# Side-chain changes in a minibinder for a PadR regulator domain

The target is the transcription regulator PadR N-terminal domain-containing protein from Bacillota.

Target sequence: MTDKDTPLTEAVYYILLALRKPNHGYGIIQEVERLTGGRVMLGAGTLYGAIQTLEKKMWIEIYSVDTASRKKKEYVITDRGRAAFEAERARLKELLRNAELMEELE

Starting binder sequence: GDDDEDEEELVEELVDMLEELLEQVFEEGGDEDIEKFAEENFEDLERGLSRRSKRRLKRRIWRMLRRLERRRRRRRQ

Predicted starting complex, target first:
């Protein structure tokens, strides 16, 4: 859950963020698109591969399965996934802060 | 053999996921070009599959697309 789990890919970062609340596949794609102003458009393969990996790591879990509709599965972030997300967020804050410090010294 | 059965299971899983996504796009996407969406995502999904599995996946997806397009045309008429 530490150095070997970071850095996260950009896709994984945004997928975890989109799963702060239960969400299904297309909902994740739409949320990531909205958050990034259209810059990140997840493909189905990227999404599917990430979901399988994140489930295997226990960073997300199945929240619901609705066989009566064609929205079959919803996922949600776990406490373990949240910890991994926060570790990456901290890494990114350090990177940004160090760049800002260099600019301040100029 | 065992590899063929594993890949067939993978293809079924990919079909289920993509079908779910295409239905969601159809119902929620408004004027979204479903065929283009499927084509772009198919290339991403088929990576690593055998030629036989790629053909099977493509066949399943095109059947889905034809069904969805027929439904769209009926709505417009």
């Amino acid at each position: 859950m530490t150095d070997k789990d970071t850095p996260l890919t950009e896709a994984v970062y945004y997928i975890l963020l989109a799963l702060r609340k239960p969400n299904h596949g297309y909902g994740i794609i739409q949320e990531v698109e909205r958050l990034t102003g259209g810059r990140v458009m997840l493909g189905a393969g990227t999404l599917y591969g990430a979901i399988q990996t994140l489930e295997k790591k226990m960073w997300i879990e199945i929240y619901s399965v609705d066989t009566a509709s064609r929205k079959k599965k919803e996922y949600v972030i776990t406490d373990r996934g949240r910890a991994a997300f926060e570790a990456e967020r901290a890494r990114l804050k350090e990177l940004l802060r160090n760049a800002e410090l260099m600019e301040e010294l100029e | 053999g065992d590899d063929d059965e594993d890949e067939e299971e993978l293809v079924e899983e990919l079909v289920d996921m993509l079908e779910e996504l295409l239905e969601q796009v159809f119902e929620e996407g408004g004027d979204e070009d479903i065929e283009k969406f499927a084509e772009e995502n198919f290339e991403d999904l088929e990576r690593g599959l055998s030629r036989r599995s790629k053909r099977r996946l493509k066949r399943r997806i095109w059947r889905m697309l034809r069904r969805l397009e027929r439904r769209r045309r009926r709505r417009r008429q």

All structures and effects here come from computational prediction, and none has been confirmed by experiment.

## The middle of binder helix 1

The starting binder has no reliable pose, so its contacts are unknown. What follows from changing Glu20 to Asp, Gln24 to Gly and Val25 to Ala in its first helix?

The variant is predicted to improve binding and becomes the template, the best design so far and the basis for further changes. Asp20 hydrogen-bonds to the target's His24 and Gly25 backbone, Ala25 rests on target Tyr26, and Gly24 grazes that ring. Smaller residues may let the helix approach more closely, though no single change can be credited.

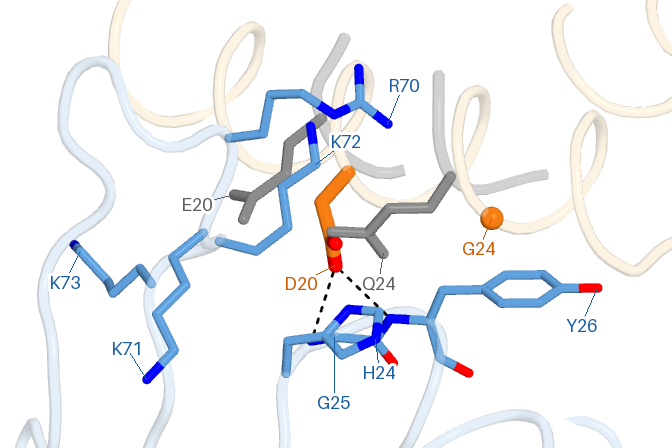
Glu20 to Asp and Gln24 to Gly near target His24, Gly25 and Tyr26, with old side chains gray, new ones orange and target residues blue. Throughout, dashed lines are the polar contacts of just the one model drawn; a bond that most other predictions lack is treated as absent in the text.

Binder Leu10 lies against target Tyr48, Ala25 against Tyr26, and Leu21 among target Gly25, Tyr26, Ile29 and Ala44. How do Leu10 to Lys, Leu21 to Asn and Ala25 to Ser fare?

They come out far behind in the prediction, with no dependable pose. A polar amide in Leu21's largely nonpolar pocket is a plausible cause.

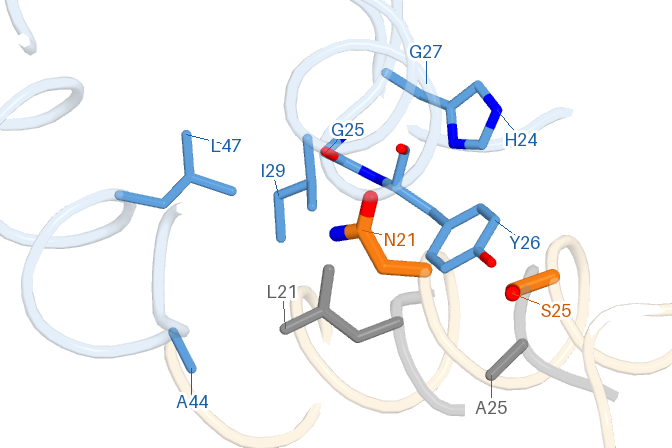
Leu21 to Asn and Ala25 to Ser, overlaid on the template's pose near target Tyr26, Ile29 and Ala44.

## Around target Tyr48 and Ala44

Binder Leu10 and Leu14 both touch target Tyr48, while Glu69 in helix 3 has no lasting contact. What about Leu10 to Lys, Leu14 to Met and Glu69 to Leu?

This combination is predicted to be beneficial and becomes the template. Lys10 and Met14 stay on Tyr48, and Leu69 remains off the interface. Binder Glu28 gains a hydrogen bond to target Tyr26, while Asp20 and Leu45 add packing on target Gly25 and Gly45, respectively. Flexible, unbranched chains may fit the Tyr48 ring better.

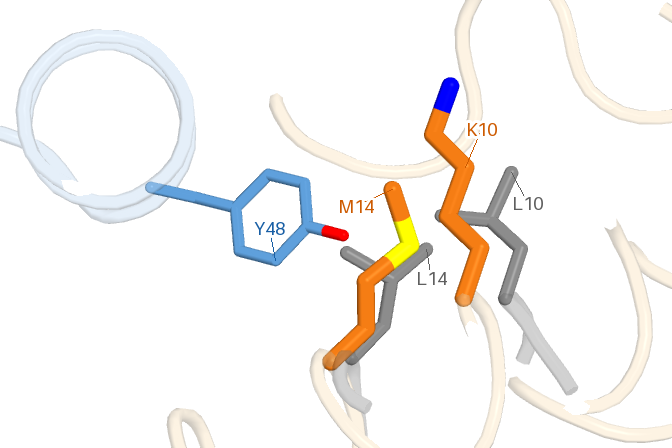
Leu10 to Lys and Leu14 to Met beside target Tyr48.

Leu45, in binder helix 2, covers target Ala44, Gly45 and Tyr48. What if Leu45 to Ala accompanies Lys10 to Arg and Ala25 to Val, at the two target tyrosines?

The variant is far inferior by the score. Arg10 and Val25 keep their tyrosine contacts, but Ala45 only skims the target, and Glu28 loses its bond to Tyr26. New contacts, including a salt bridge from binder Glu27 to target Lys72, apparently cannot offset the losses.

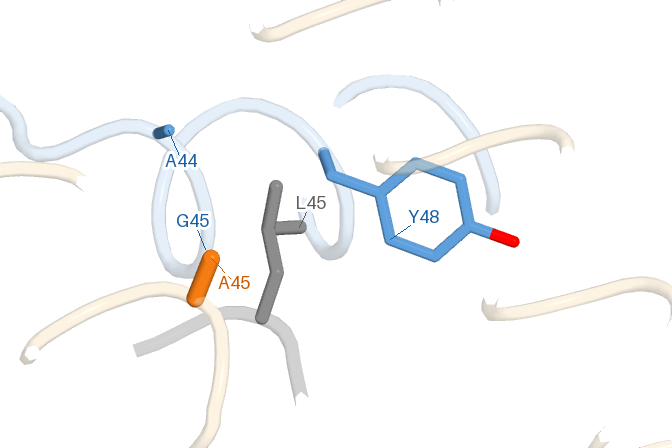
Leu45 to Ala near target Ala44, Gly45 and Tyr48.

## The pocket and rim at target Tyr26

Binder Lys10 touches target Tyr48, Leu21 fills its pocket, and Glu23 has no steady partner. What do Lys10 to Arg, Leu21 to Asn and Glu23 to Ile do?

They are predicted to be strongly deleterious, leaving the pose uncertain. Asn21 is common to both variants that have lost the pose, which casts suspicion on it.

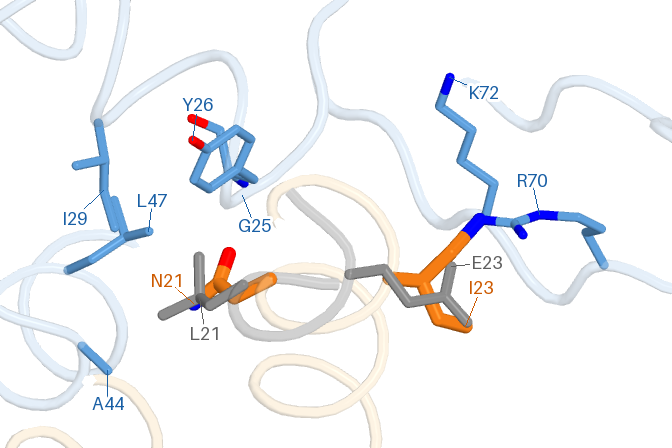
Leu21 to Asn and Glu23 to Ile near target Tyr26, Ile29, Ala44 and Lys72.

Beside binder Leu21, Gly24 grazes target Tyr26, and in helix 2 Asp44 hydrogen-bonds to the target's Gly45 backbone. How do Leu21 to Phe, Gly24 to Leu and Asp44 to Lys compare?

The prediction puts them far behind, without a settled pose. Phe21 and Leu24 may crowd the target, and Lys44 cannot accept hydrogen bonds as a carboxylate does.

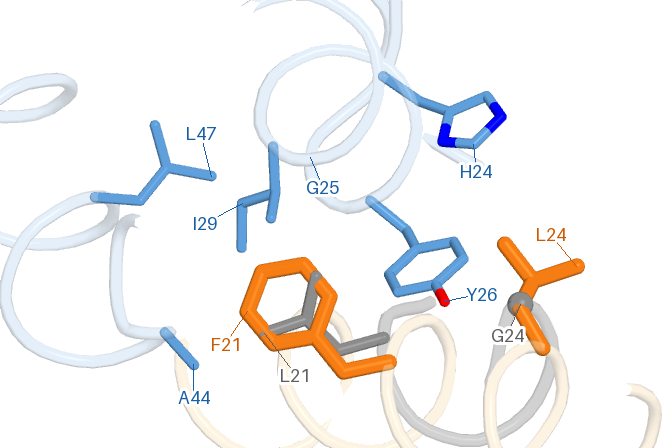
Leu21 to Phe and Gly24 to Leu near target Gly25, Tyr26 and Ile29.

Binder Ala25 sits against target Tyr26. What is the effect of Ala25 to Ile alone?

It is predicted to impair binding. Ile25 still meets the ring, so the contacts leave the result unexplained; a bulky, branched chain may simply fit less well.

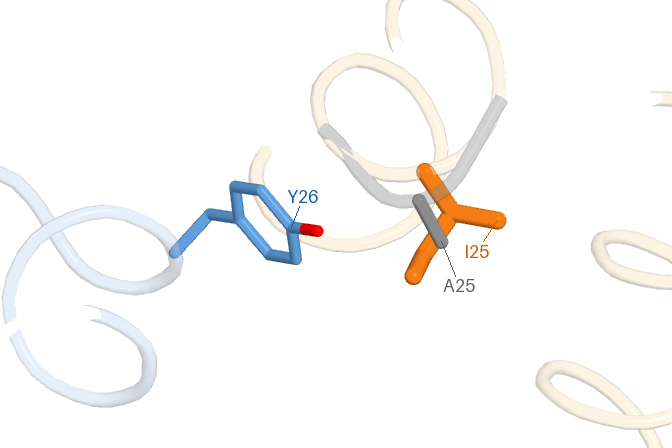
Ala25 to Ile beside target Tyr26.

Binder Glu28 hydrogen-bonds to target Tyr26 and Gln30, while Leu21 and Leu45 flank target Ala44. What comes of Leu21 to Lys, Glu28 to Phe and Leu45 to Phe?

The variant is much inferior by the score, and no convincing pose emerges. Burying a charge at position 21 is probably costly, although either phenylalanine could contribute.

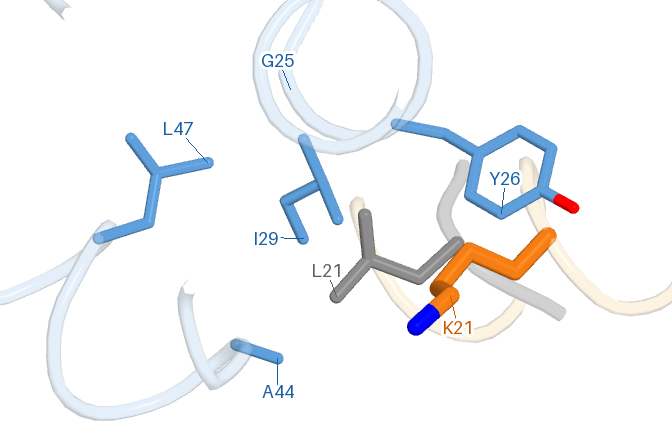
Leu21 to Lys near target Gly25, Tyr26, Ile29 and Ala44.

## Polar contacts along the interface

Binder Asp20 hydrogen-bonds to target His24 and the backbone of Gly25 and Tyr26. Gly24 grazes Tyr26, and Asn41 bonds to the target's Ala44 backbone. How do Asp20 to Gln, Gly24 to Glu and Asn41 to Gln perform?

Together they are predicted to be deleterious. Gln41 keeps its bond and Glu24 gains one to His24, but Gln20 turns toward target Lys71 and Lys73, and Glu28 loses both hydrogen bonds. The new contacts seem a poor substitute for aspartate's hold on the backbone.

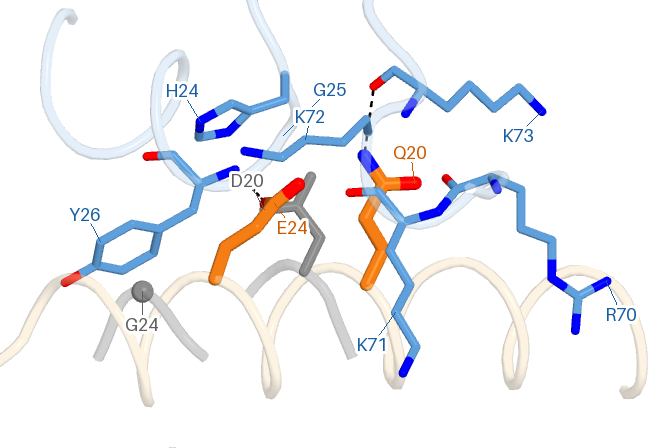
Asp20 to Gln and Gly24 to Glu near target His24, Tyr26, Lys71 and Lys73.

Binder Glu13 hydrogen-bonds to target Tyr48 and Gln52, Glu23 has no regular contact, and Ala25 meets Tyr26. What about Glu13 to Gln, Glu23 to Asp and Ala25 to Val?

This variant comes out behind in the prediction. Gln13 keeps the Tyr48 bond but loses Gln52, Asp23 brushes target Lys72, and Leu21 slips off target Gly25. Val25 stays on Tyr26, and its bulk may matter as much as the lost bond.

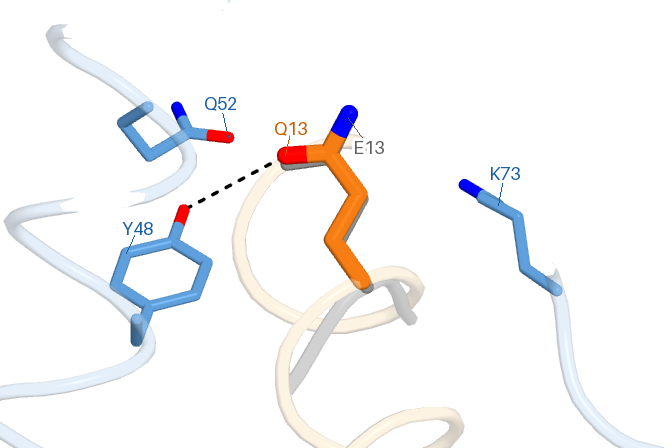
Glu13 to Gln near target Tyr48 and Gln52.

Binder Lys10 and Ala25 rest on the target tyrosines, and Asp20 holds the stretch from target His24 to Tyr26. What results from Lys10 to Gln, Asp20 to Glu and Ala25 to Met?

They are predicted to impair binding severely. Met25 remains on Tyr26, but Gln10 scarcely reaches Tyr48, and binder Leu45 loses that ring. Of Asp20's bonds, Glu20 retains only the one to Gly25, suggesting that length matters even when charge is preserved.

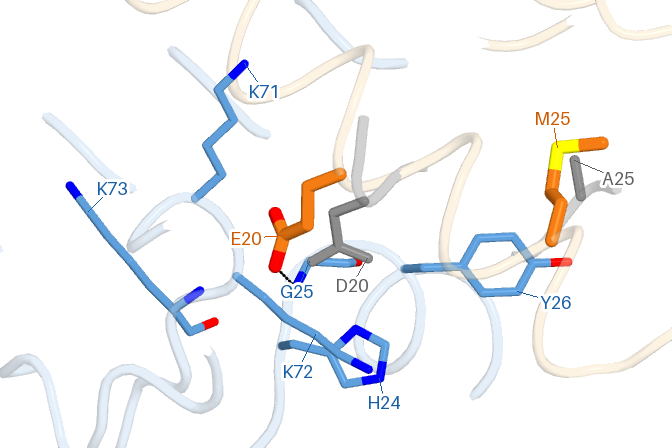
Asp20 to Glu and Ala25 to Met near target His24, Gly25, Tyr26 and Lys72.

## The periphery and the backbone contacts

Binder Leu18, in helix 1, only brushes target Ala44. What does Leu18 to Met do?

The variant is superior by the score and becomes the template. Met18 makes no steady target contact, so the interface offers no direct explanation. An effect on the binder's own packing is possible.

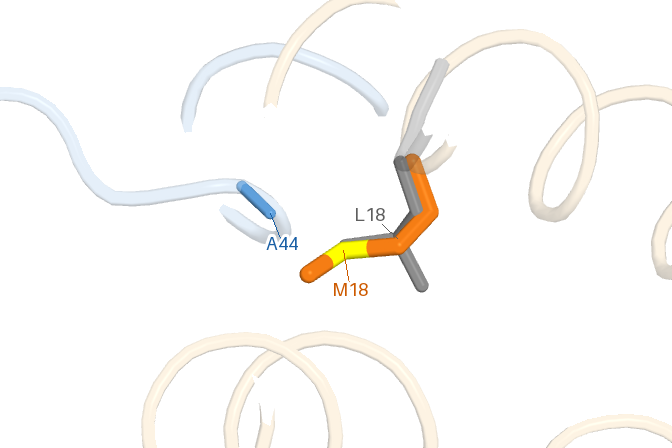
Leu18 to Met near target Ala44.

Binder Met64, in helix 3, has no persistent target contact. How does Met64 to Ile fare?

It is predicted to be neutral and is not kept. Ile64 also stays clear of the target, which probably explains the tolerance.

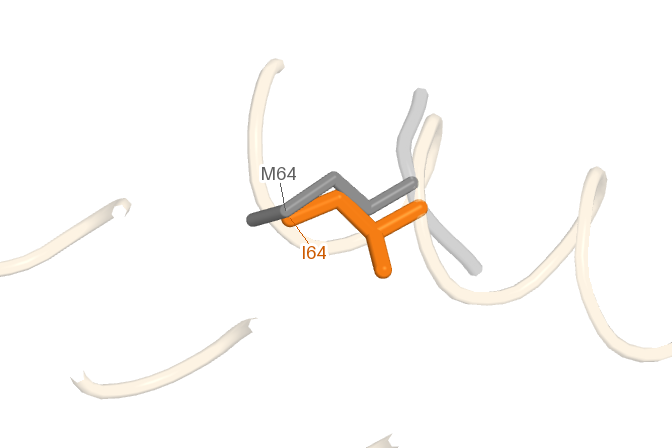
Met64 to Ile, with no target residue close enough to draw.

Binder Lys10 touches target Tyr48, Asp20 bonds around target His24, and Asp44 bonds to the backbone of target Ala44 and Gly45. What follows from Lys10 to Glu, Asp20 to Lys and Asp44 to Asn?

The set is predicted to be highly deleterious. Glu10 stays on Tyr48, and Asn44 even adds a backbone bond to target Thr46. Lys20, however, loses the aspartate's bonds and sits by target Lys72 and Lys73, where like charges may repel.

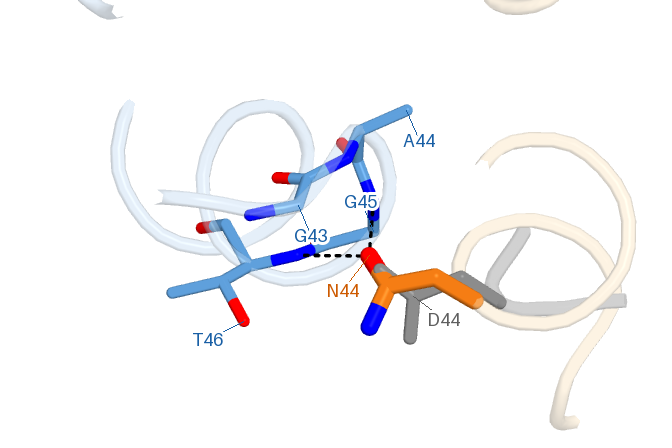
Asp44 to Asn near target Gly43, Ala44, Gly45 and Thr46.

Binder Asp20 still bonds to target His24, Gly25 and Tyr26. What is the effect of Asp20 to Ala by itself?

Predicted binding is impaired. Ala20 has no steady contact and Glu28 loses its bond to Tyr26, although binder Phe37 now touches the ring. This isolated change supports a real role for the aspartate's hydrogen bonds in the model.

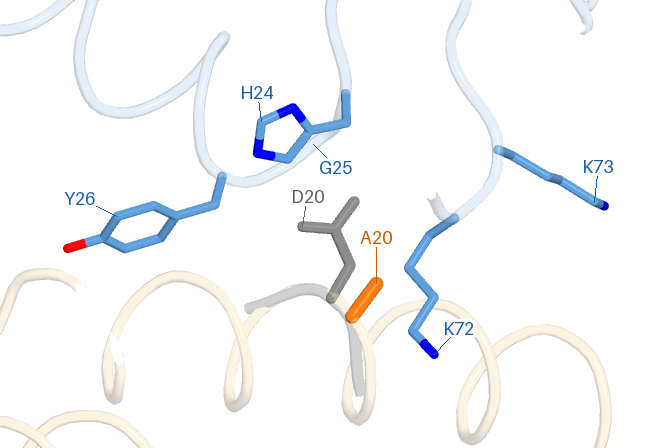
Asp20 to Ala near target His24, Gly25 and Tyr26.

Binder Glu9, early in helix 1, has no consistent target partner. What about Glu9 to Ala?

The prediction is about level, and the template stays. Ala9 likewise makes no steady contact, so this charge appears dispensable.

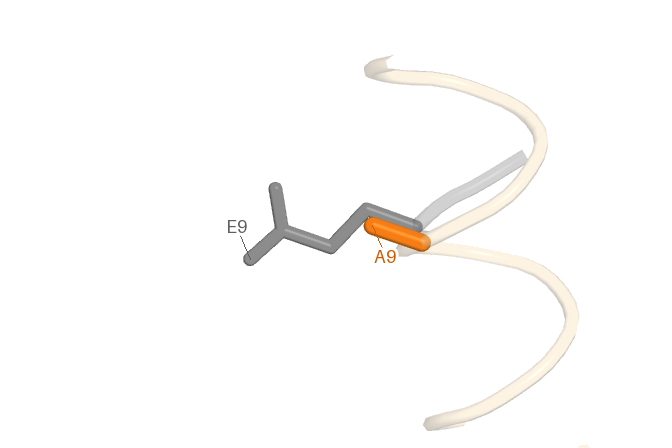
Glu9 to Ala, with no target residue within drawing range.

## The two target tyrosines

Binder Lys10 and Met14 lie on target Tyr48, while Met18 has no stable contact. How do Lys10 to Leu, Met14 to Leu and Met18 to Leu compare?

Restoring these leucines comes out far behind in the prediction. Leu10 and Leu14 still touch Tyr48, but Asp20's packing on target Gly25 and Glu28's bond to Tyr26 disappear. The three positions may jointly set how the helix lies. Leu69 is still present, so it alone cannot sustain the earlier gains.

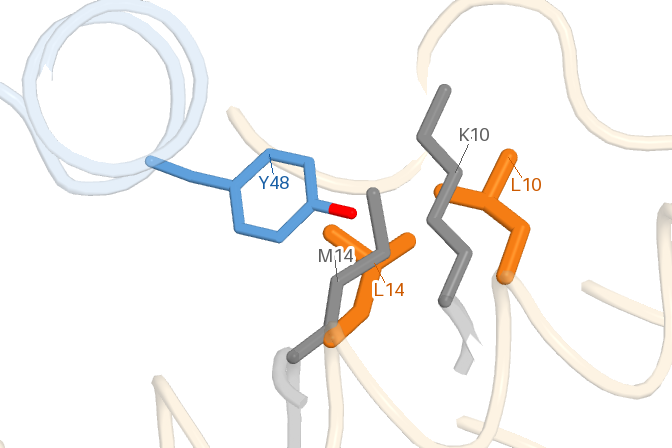
Lys10 to Leu and Met14 to Leu beside target Tyr48.

Binder Glu28 bonds to target Tyr26, Lys10 touches Tyr48, and Leu45 lies on target Ala44 and Tyr48. What do Lys10 to Arg, Glu28 to Met and Leu45 to Ala do?

The variant is inferior by the score. Arg10 stays on Tyr48, Met28 contacts target Tyr26 and Gln30 without the hydrogen bond, and Ala45 hardly reaches the target. Lost bonding and thinner packing are both plausible causes.

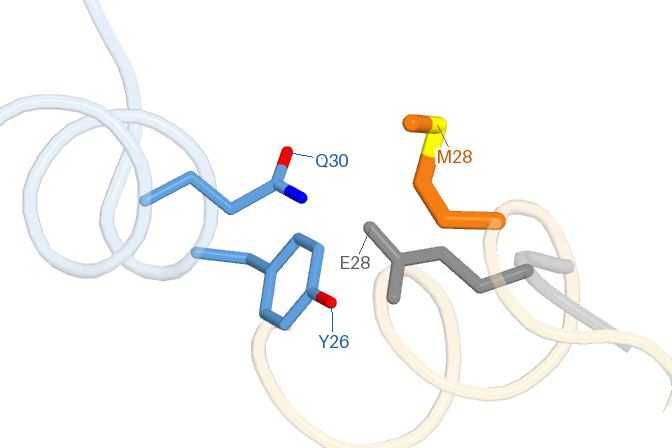
Glu28 to Met near target Tyr26 and Gln30.

## What the target wants from a binder

The best design is the template carrying Asp20, Gly24, Ala25, Lys10, Met14, Leu69 and Met18. It is far superior to the start by the score and has a confidently predicted interface.

Final binder sequence: GDDDEDEEEKVEEMVDMMEDLLEGAFEEGGDEDIEKFAEENFEDLERGLSRRSKRRLKRRIWRMLRRLLRRRRRRRQ

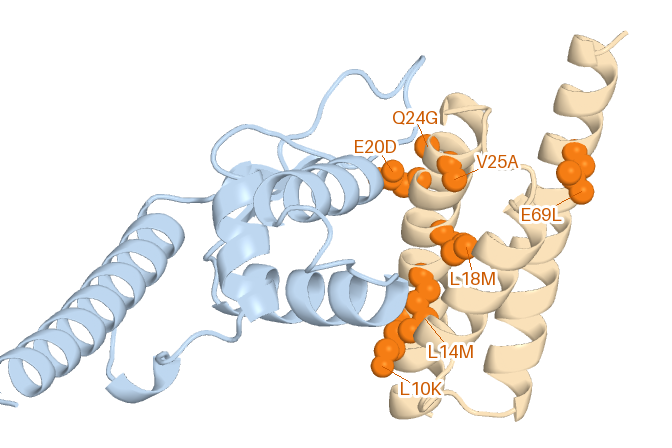
The final complex, with the target pale blue, the binder pale orange and side chains that differ from the start as orange spheres.

Around target Tyr26, the predictions favor binder Asp20 for short-range hydrogen bonds, Leu21 in the nonpolar pocket, small residues at 24 and 25, and Glu28 bonding to the tyrosine. Around target Tyr48, they favor flexible Lys10 and Met14 alongside hydrogen-bonding Glu13 and nonpolar Met17. From helix 2, Asn41 and Asp44 bond to the backbone at target Ala44 and Gly45, while Leu45 supplies nonpolar packing. Met18 is favored for reasons the contacts do not reveal.

The predictions argue against replacing Asp20, enlarging Ala25, shrinking Leu45, or putting polar, charged or aromatic residues at position 21. Of these warnings, only those for positions 20 and 25 have support from single changes; the others are inferred from combinations.